Side-chain changes in a nanobody against a DUF2604 domain

The binder covers a face of the target made of β-strands and their flanking loops, including a glycine-rich stretch. The target is a DUF2604 domain-containing protein from the Terrabacteria group, and the binder is a nanobody (VHH). All structures and outcomes here are predicted by models, and none has been checked by experiment.

Target sequence: MSNQKETITIVVNGRPVEVDANSNAPLKSLIGRALEESGNAGQPKENWELRDAKGDLLDLDRKISDFGFGVGITLFLNLKAGVGGNS

Starting nanobody: QVQLVESVGGLVQPGDSLRLSCAASGPTYGIRVDAWFRQVPGKEREFVSHITSDDWTFYADSVEGRFTISRDSAKRTVYLQMNTLAPEDTAAYYCAAYEFEERGRGYILVNISWGQGTLVTVSS

Backbone model:
């Protein structure tokens, strides 16, 4: 079985990483992969949020294909404000 | 491509404040994210802060509450206000600009520009 190879660039606290995305999975599926690829796996996934380059918060429960992203899309993954931990 | 020039840093005492600026020149793209990073010699470059094109700001935990990123679009300048400085804030500070083009219902990164870096030293 082949996964659809949809590579998304995730900028994790300023560090870009590329993540292979399953277009039929929810957007939140990218978070764990991005955190591991960027060396940020120490913080729980629920402490992070995804936004686009304008800063608009993305709905993590939506299917990736439903966003209508173009090839080579870039998203931003940052710790939620006021989490109080460390990065 | 875009050229970025940081202000001169400085030598300061613990508890002091310092404001860095980063002036951009050259061509522009529509959507832009501006950022600050820092690097202690022998260590990897560390994220400090970024500001999205609609002015949403984010900070590394180590600086949140003490540092503020802001932007003056008319001057094409990004600032980092650093308050309550401590010896662990000693580093070379770099500004960066991420530039995007709209692609479908999202944004694709087309360029990252970096400044040359400026040294901030907080003596103990």
């Amino acid at each position: 079985m082949s996964n659809q190879k949809e590579t998304i660039t995730i900028v994790v606290n300023g560090r870009p990483v590329e993540v292979d995305a399953n277009s039929n999975a929810p957007l939140k599926s990218l978070i764990g992969r991005a955190l591991e690829e960027s060396g940020n796996a120490g913080q729980p996934k629920e402490n992070w949020e995804l936004r686009d380059a304008k800063g608009d918060l993305l709905d993590l429960d939506r299917k990736i294909s439903d966003f209508g992203f173009g090839v080579g899309i870039t998203l931003f993954l940052n710790l939620k404000a006021g989490v109080g931990g460390n990065s | 491509q875009v050229q970025l020039v940081e202000s001169v840093g400085g030598l300061v005492q613990p508890g002091d404040s310092l404001r860095l600026s980063c002036a951009a020149s050259g061509p522009t793209y529509g959507i832009r994210v501006d950022a600050w990073f820092r690097q202690v010699p022998g260590k990897e470059r560390e994220f400090v802060s970024h500001i999205t094109s609609d002015d949403w700001t984010f900070y590394a935990d180590s600086v949140e509450g003490r540092f503020t990123i802001s932007r003056d679009s008319a001057k094409r300048t990004v600032y980092l206000q650093m308050n309550t400085l401590a010896p662990e804030d000693t580093a070379a500070y770099y500004c960066a600009a991420y530039e995007f083009e709209e692609r479908g219902r999202g944004y694709i990164l087309v360029n990252i520009s970096w400044g040359q870096g400026t040294l901030v030293t907080v003596s103990s």

Numbering is sequential along each chain rather than by an antibody scheme. Every change is made in the binder, and each trial is compared with the working design, the best so far.

Trial 1. W56K and F58Y in CDR2 accompany R105D in CDR3. Binder W56 lies against target R51 and G55, F58 against R51 and N78, and R105 against F67 and G68, with a backbone hydrogen bond to G68. The variant scores below the starting design. Y58 hydrogen-bonds to target R51, but K56 retains only G55, D105 hardly reaches the target, and binder R103 loses target G70. These losses may outweigh the new bond, though no single change can be blamed.

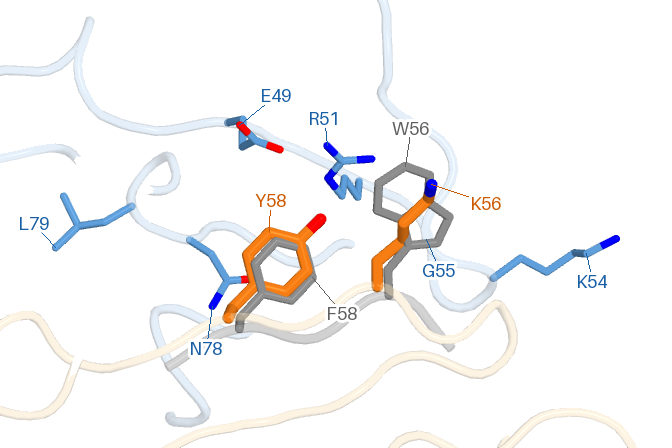
F58Y and W56K near target R51, G55 and N78, with old side chains gray, new ones orange and target residues blue. Here and below, any dashes link polar atoms that lie close in one sampled model; the description keeps to bonds found in a majority of the models.

Trial 2. F100Y adds a hydroxyl to the CDR3 ring that rests on target A53, T74 and F76. Computed binding goes down, and the complex cannot be modelled reliably. This largely nonpolar patch may have no room or partner for a hydroxyl.

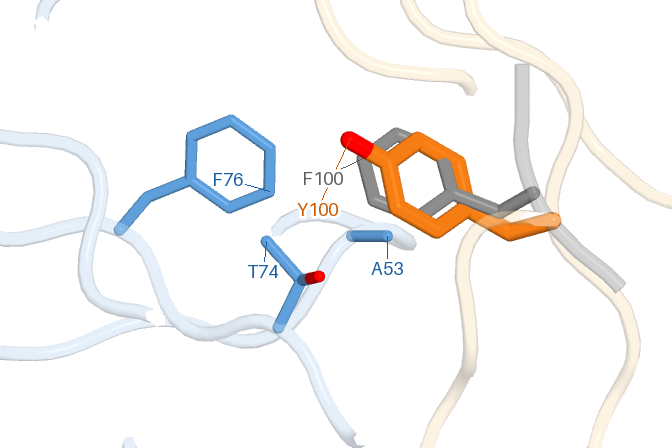
F100Y with target A53, T74 and F76.

Trial 3. I31Y replaces a CDR1 residue touching target A53 and K54. The variant scores level with the working design and is not kept. Y31 touches only A53, and binder T52 loses its hydrogen bond to target K54. Small gains by binder W56 and Y98 may compensate.

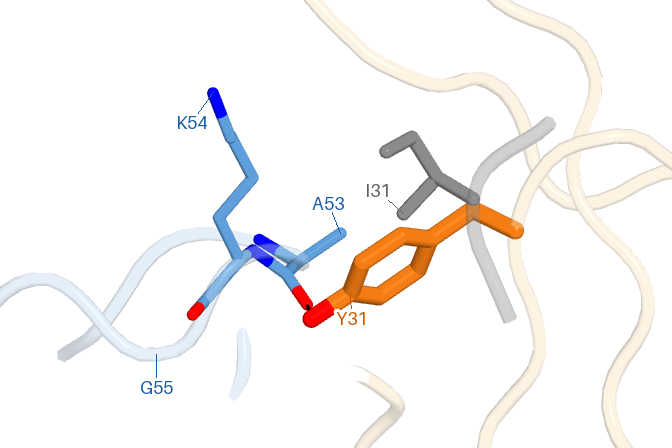
I31Y with target A53, K54 and G55.

Trial 4. I31K, V33I and S53Q all border target A53. Binder I31 also touches target K54, V33 touches F76, and S53 bonds to A53 backbone to backbone. The combination underperforms in silico and yields no dependable structure. Crowding around A53 is possible, but there are no contacts to confirm it.

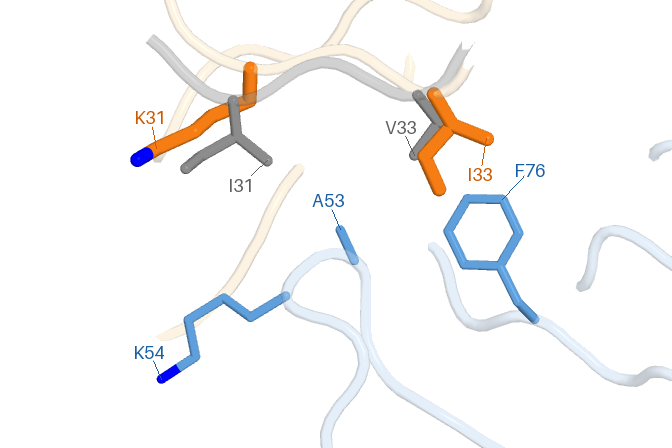
V33I and I31K with target A53, K54 and F76.

Trial 5. Y107L removes a CDR3 ring spanning target D52, A53 and K54, at a position whose backbone bonds to T74. Computed binding falls. Leucine preserves that bond but misses D52, while binder R103 and R105 lose their backbone bonds to target G70 and G68. The tyrosine probably helps hold CDR3 along the glycine-rich loop.

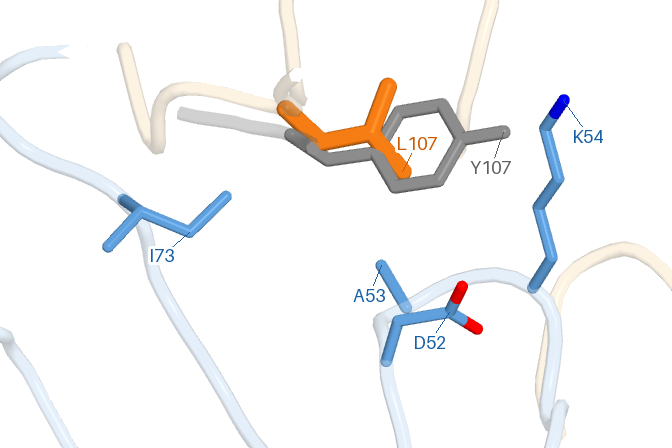
Y107L with target D52, A53 and K54.

Trial 6. F58Y is tried alone, on the ring that contacts target R51 and N78. It scores above the starting design and becomes the working design. Y58 gives up R51, stays against N78, and hydrogen-bonds to target N13 and the L79 backbone. The hydroxyl seems to suit this polar edge, which suggests that the other changes account for the decline in trial 1.

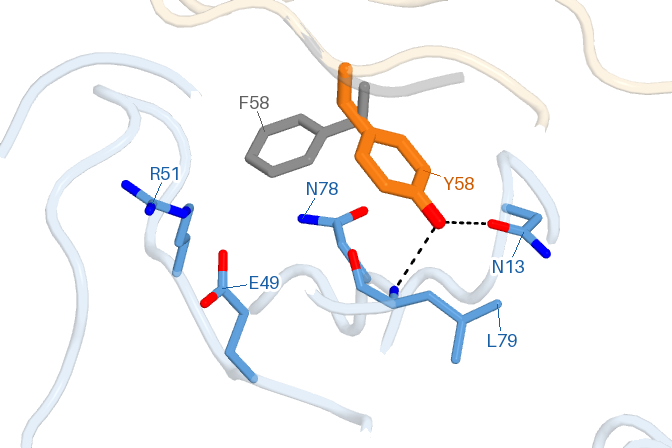
F58Y with target N13, R51, N78 and L79.

Trial 7. V33I, S53R and Y58L are combined. Binder V33 touches target A53 and F76, S53 bonds to the A53 backbone, and Y58 engages N13, N78 and L79. Computed binding drops sharply, with no trustworthy placement of the binder. Leucine cannot make the tyrosine's side-chain bonds, and arginine near target K54 may be repelled, but these effects are not separated.

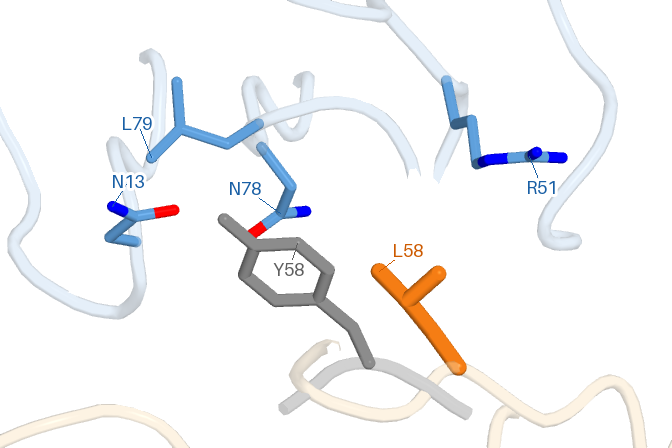
Y58L with target N13, N78 and L79.

Trial 8. W56Y, R105N and I108E alter the residues facing target R51, G68 and G72, respectively. The trio outperforms the working design in silico, and all three changes are carried forward. Y56 and E108 keep their predecessors' contacts, while N105 keeps the backbone bond to G68 and adds a hydrogen bond to the target F67 backbone. A short amide plausibly suits this exposed main chain, although the credit cannot be divided.

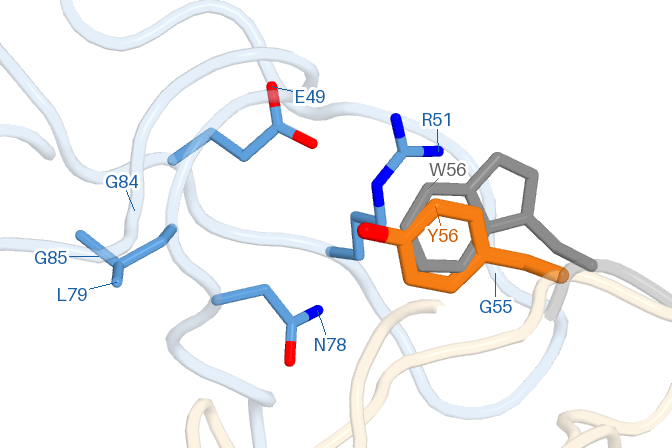
W56Y with target R51, G55 and N78.

Trial 9. Y56K replaces the ring lying against target R51. The variant scores far below the working design. As in trial 1, K56 touches only target G55, and here binder D54 also loses its backbone bond to target K54. An aromatic face can pair with arginine's flat, charged end, whereas lysine brings a like charge, which probably explains the drop.

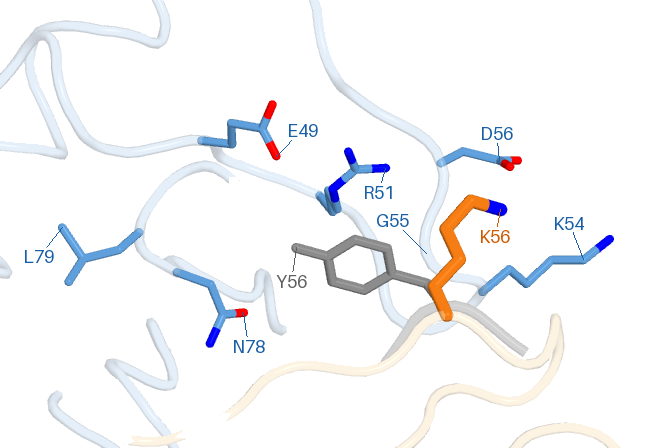
Y56K with target R51, K54 and G55.

Trial 10. T52W enlarges a CDR2 residue that touches target K54 and G55 and hydrogen-bonds to the K54 backbone. Computed binding is essentially unchanged, so the working design stays. W52 extends to target A53 and F76 but forfeits the hydrogen bond, and binder V33 loses A53. Gains and losses appear to cancel.

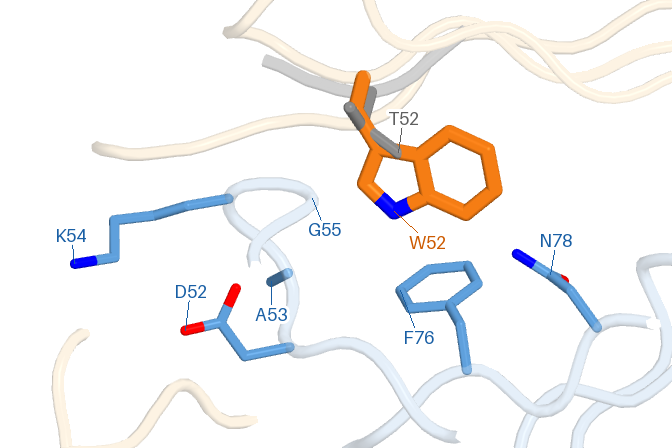
T52W with target A53, K54, G55 and F76.

Trial 11. T52W is combined with Y98W and N111S in CDR3. Binder T52 engages target K54 and G55, Y98 bonds to the G14 backbone, and N111 has no stable contact. This set underperforms in silico by a wide margin. W52 sits as in trial 10, W98 trades the G14 bond for contact with target V11, and binder L109 no longer rests on T74. S111 stays off the target. CDR3 may be poorly seated, but the responsible change is uncertain.

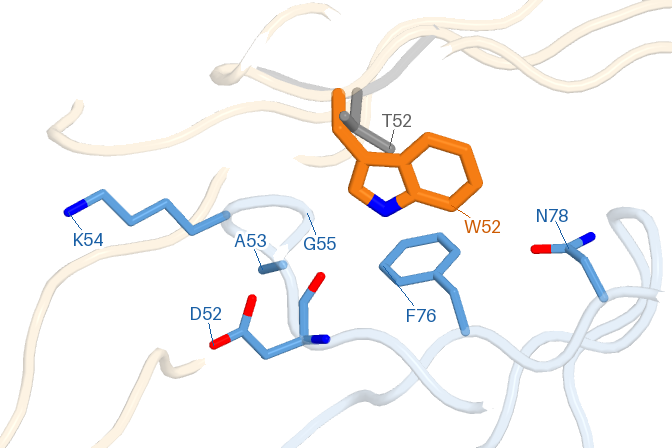
T52W with target D52, A53, K54, G55 and F76.

Trial 12. D54P, G106S and E108D are made together. Binder D54 bonds backbone to backbone with target K54 and lies near the like-charged D56, G106 grazes F69 and I73, and E108 touches G72. Computed binding goes down steeply. S106 gains a bond to the target G70 backbone, but P54 and D108 make only faint contact, and binder T52 and R103 lose their bonds to target K54 and G70. Proline lacks a backbone NH and may distort CDR2, though it is not tested alone.

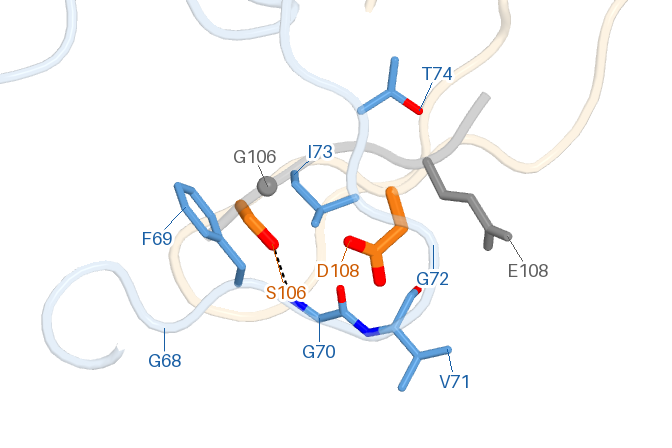
E108D and G106S along target F69 to I73.

Trial 13. V33R, S53L and Y56G replace residues contacting target A53 and F76, the A53 backbone, and R51, respectively. The variant scores well below the working design and has no credible bound arrangement. Burying a charge near target F76 and removing the ring beside R51 are both plausible causes.

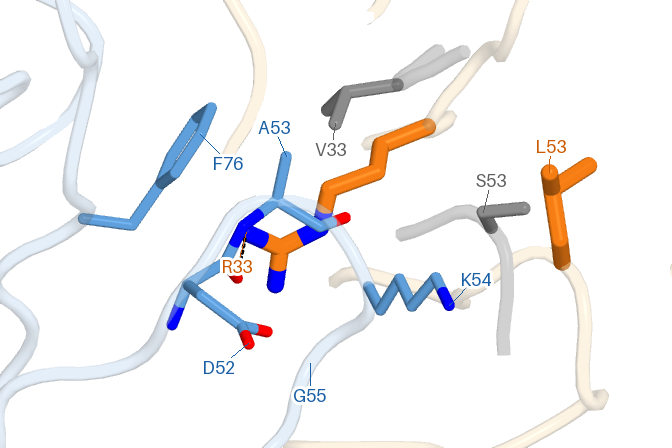
V33R and S53L with target A53, K54 and F76.

Trial 14. Y56L, R103Y and Y107I are introduced. Binder Y56 touches target R51, R103 engages G70 and I73, and Y107 spans D52 to K54 while bonding to T74. A large fall in computed binding follows, and the model cannot place the binder with confidence. Losing the rings at binder 56 and 107 may contribute, consistent with trials 9 and 5.

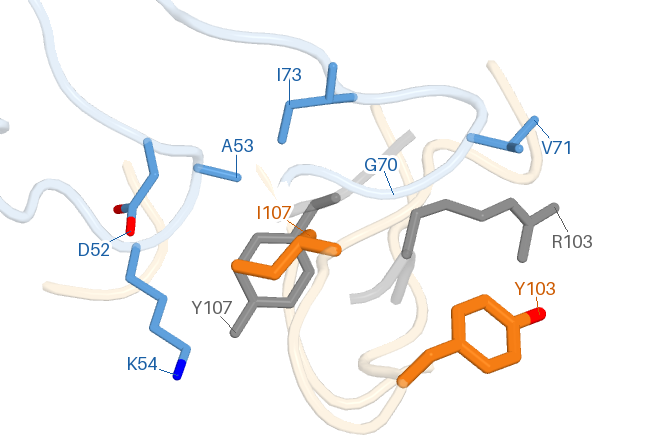
Y107I and R103Y with target D52, A53, K54, G70 and I73.

Trial 15. Y98L, F100W and G104L all lie in CDR3. Binder Y98 bonds to the target G14 backbone, F100 rests on A53, T74 and F76, and G104 skims G68 and G70. The variant badly underperforms in silico, and its binding geometry is unresolved. As in trial 2, a ring larger than phenylalanine may not fit at 100, though the other changes could also matter.

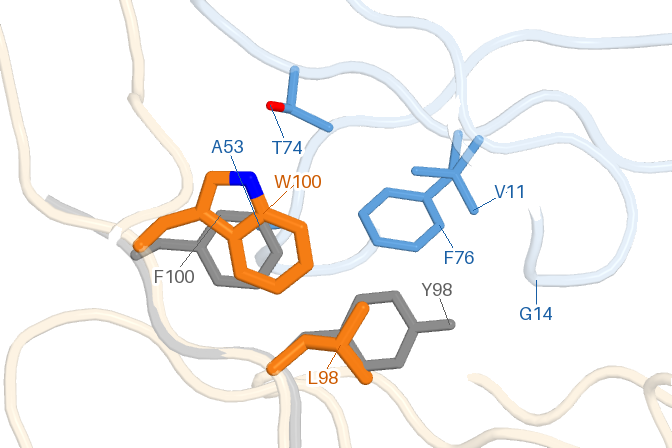
F100W and Y98L, laid onto the earlier design's pose, with target V11, G14, A53, T74 and F76.

Trial 16. E108Y puts a ring at the residue touching target G72. The score is about the same, and E108 is retained. Y108 covers target G70 to I73 and bonds to the G70 backbone, and binder D54 gains a salt bridge with target K54. However, binder R103 loses G70 and I73, so the tyrosine seems mainly to take over its neighbor's role.

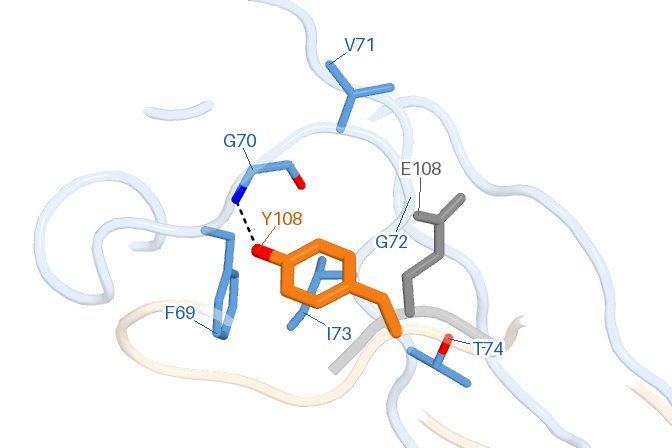
E108Y along target G70 to I73.

Trial 17. R32Y in CDR1 joins T52W and Y98W. Binder R32 has no stable target contact, T52 engages target K54 and G55, and Y98 bonds to the G14 backbone. Computed binding goes up, and all three changes are kept. W52 covers target A53 to G55 and F76 and bonds to the D52 backbone, while W98 spreads over V11, G14, P16 and F76. Binder Y56 gains a bond to target N78, although binder D54 loses target K54. The broader nonpolar coverage probably helps. This variant differs from that of trial 11 only in having Y32 and retaining N111. Neither position contacts the target steadily, so any influence on how the tryptophans sit is presumably indirect.

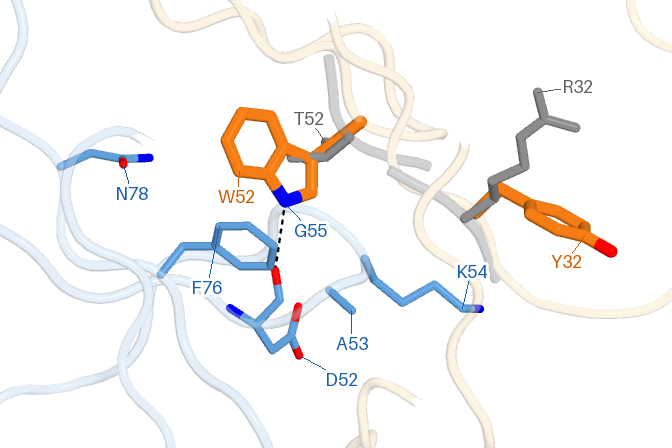
T52W and R32Y with target D52, A53, K54, G55 and F76.

The best design overall comes from trial 17 and carries R32Y, T52W, W56Y, F58Y, Y98W, R105N and I108E. It scores far above the starting design, with a confidently predicted interface.

Final nanobody: QVQLVESVGGLVQPGDSLRLSCAASGPTYGIYVDAWFRQVPGKEREFVSHIWSDDYTYYADSVEGRFTISRDSAKRTVYLQMNTLAPEDTAAYYCAAWEFEERGNGYELVNISWGQGTLVTVSS

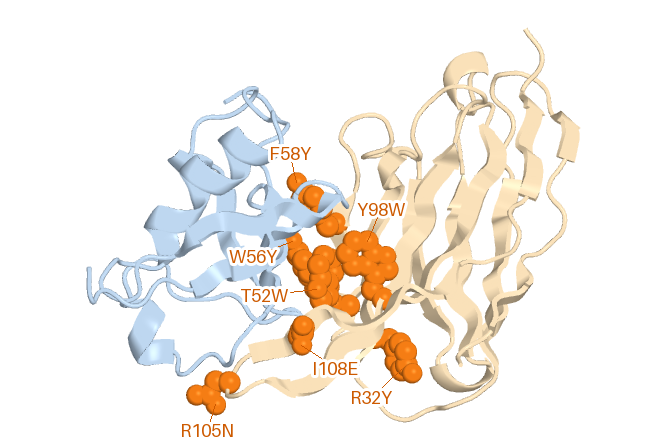
The final complex, with the target pale blue, the binder pale orange and side chains that differ from the start as orange spheres.

For this target, the predictions favor nonpolar and aromatic cover around its A53 and F76, supplied by binder V33, H50 and F100. Tryptophans at binder 52 and 98 extend that cover, but improve the outcome only in the variant with Y32 and N111. At the edges, the models prefer an aromatic ring at binder 56 against target R51, tyrosine at 58 near N78 and L79, and tyrosine at 107 across D52 to K54. The target's stretch from F67 to T74 is held largely through its main chain, by binder R103, N105, Y107 and L109, while position 108 accepts varied side chains.

The predictions argue against lysine at binder 56, tyrosine at 100 and leucine at 107. Larger residues at binder 33 and 53, proline at 54 and tryptophan at 100 are also suspect, but are seen only in combinations. Added contacts bring little predicted benefit when they displace existing backbone hydrogen bonds.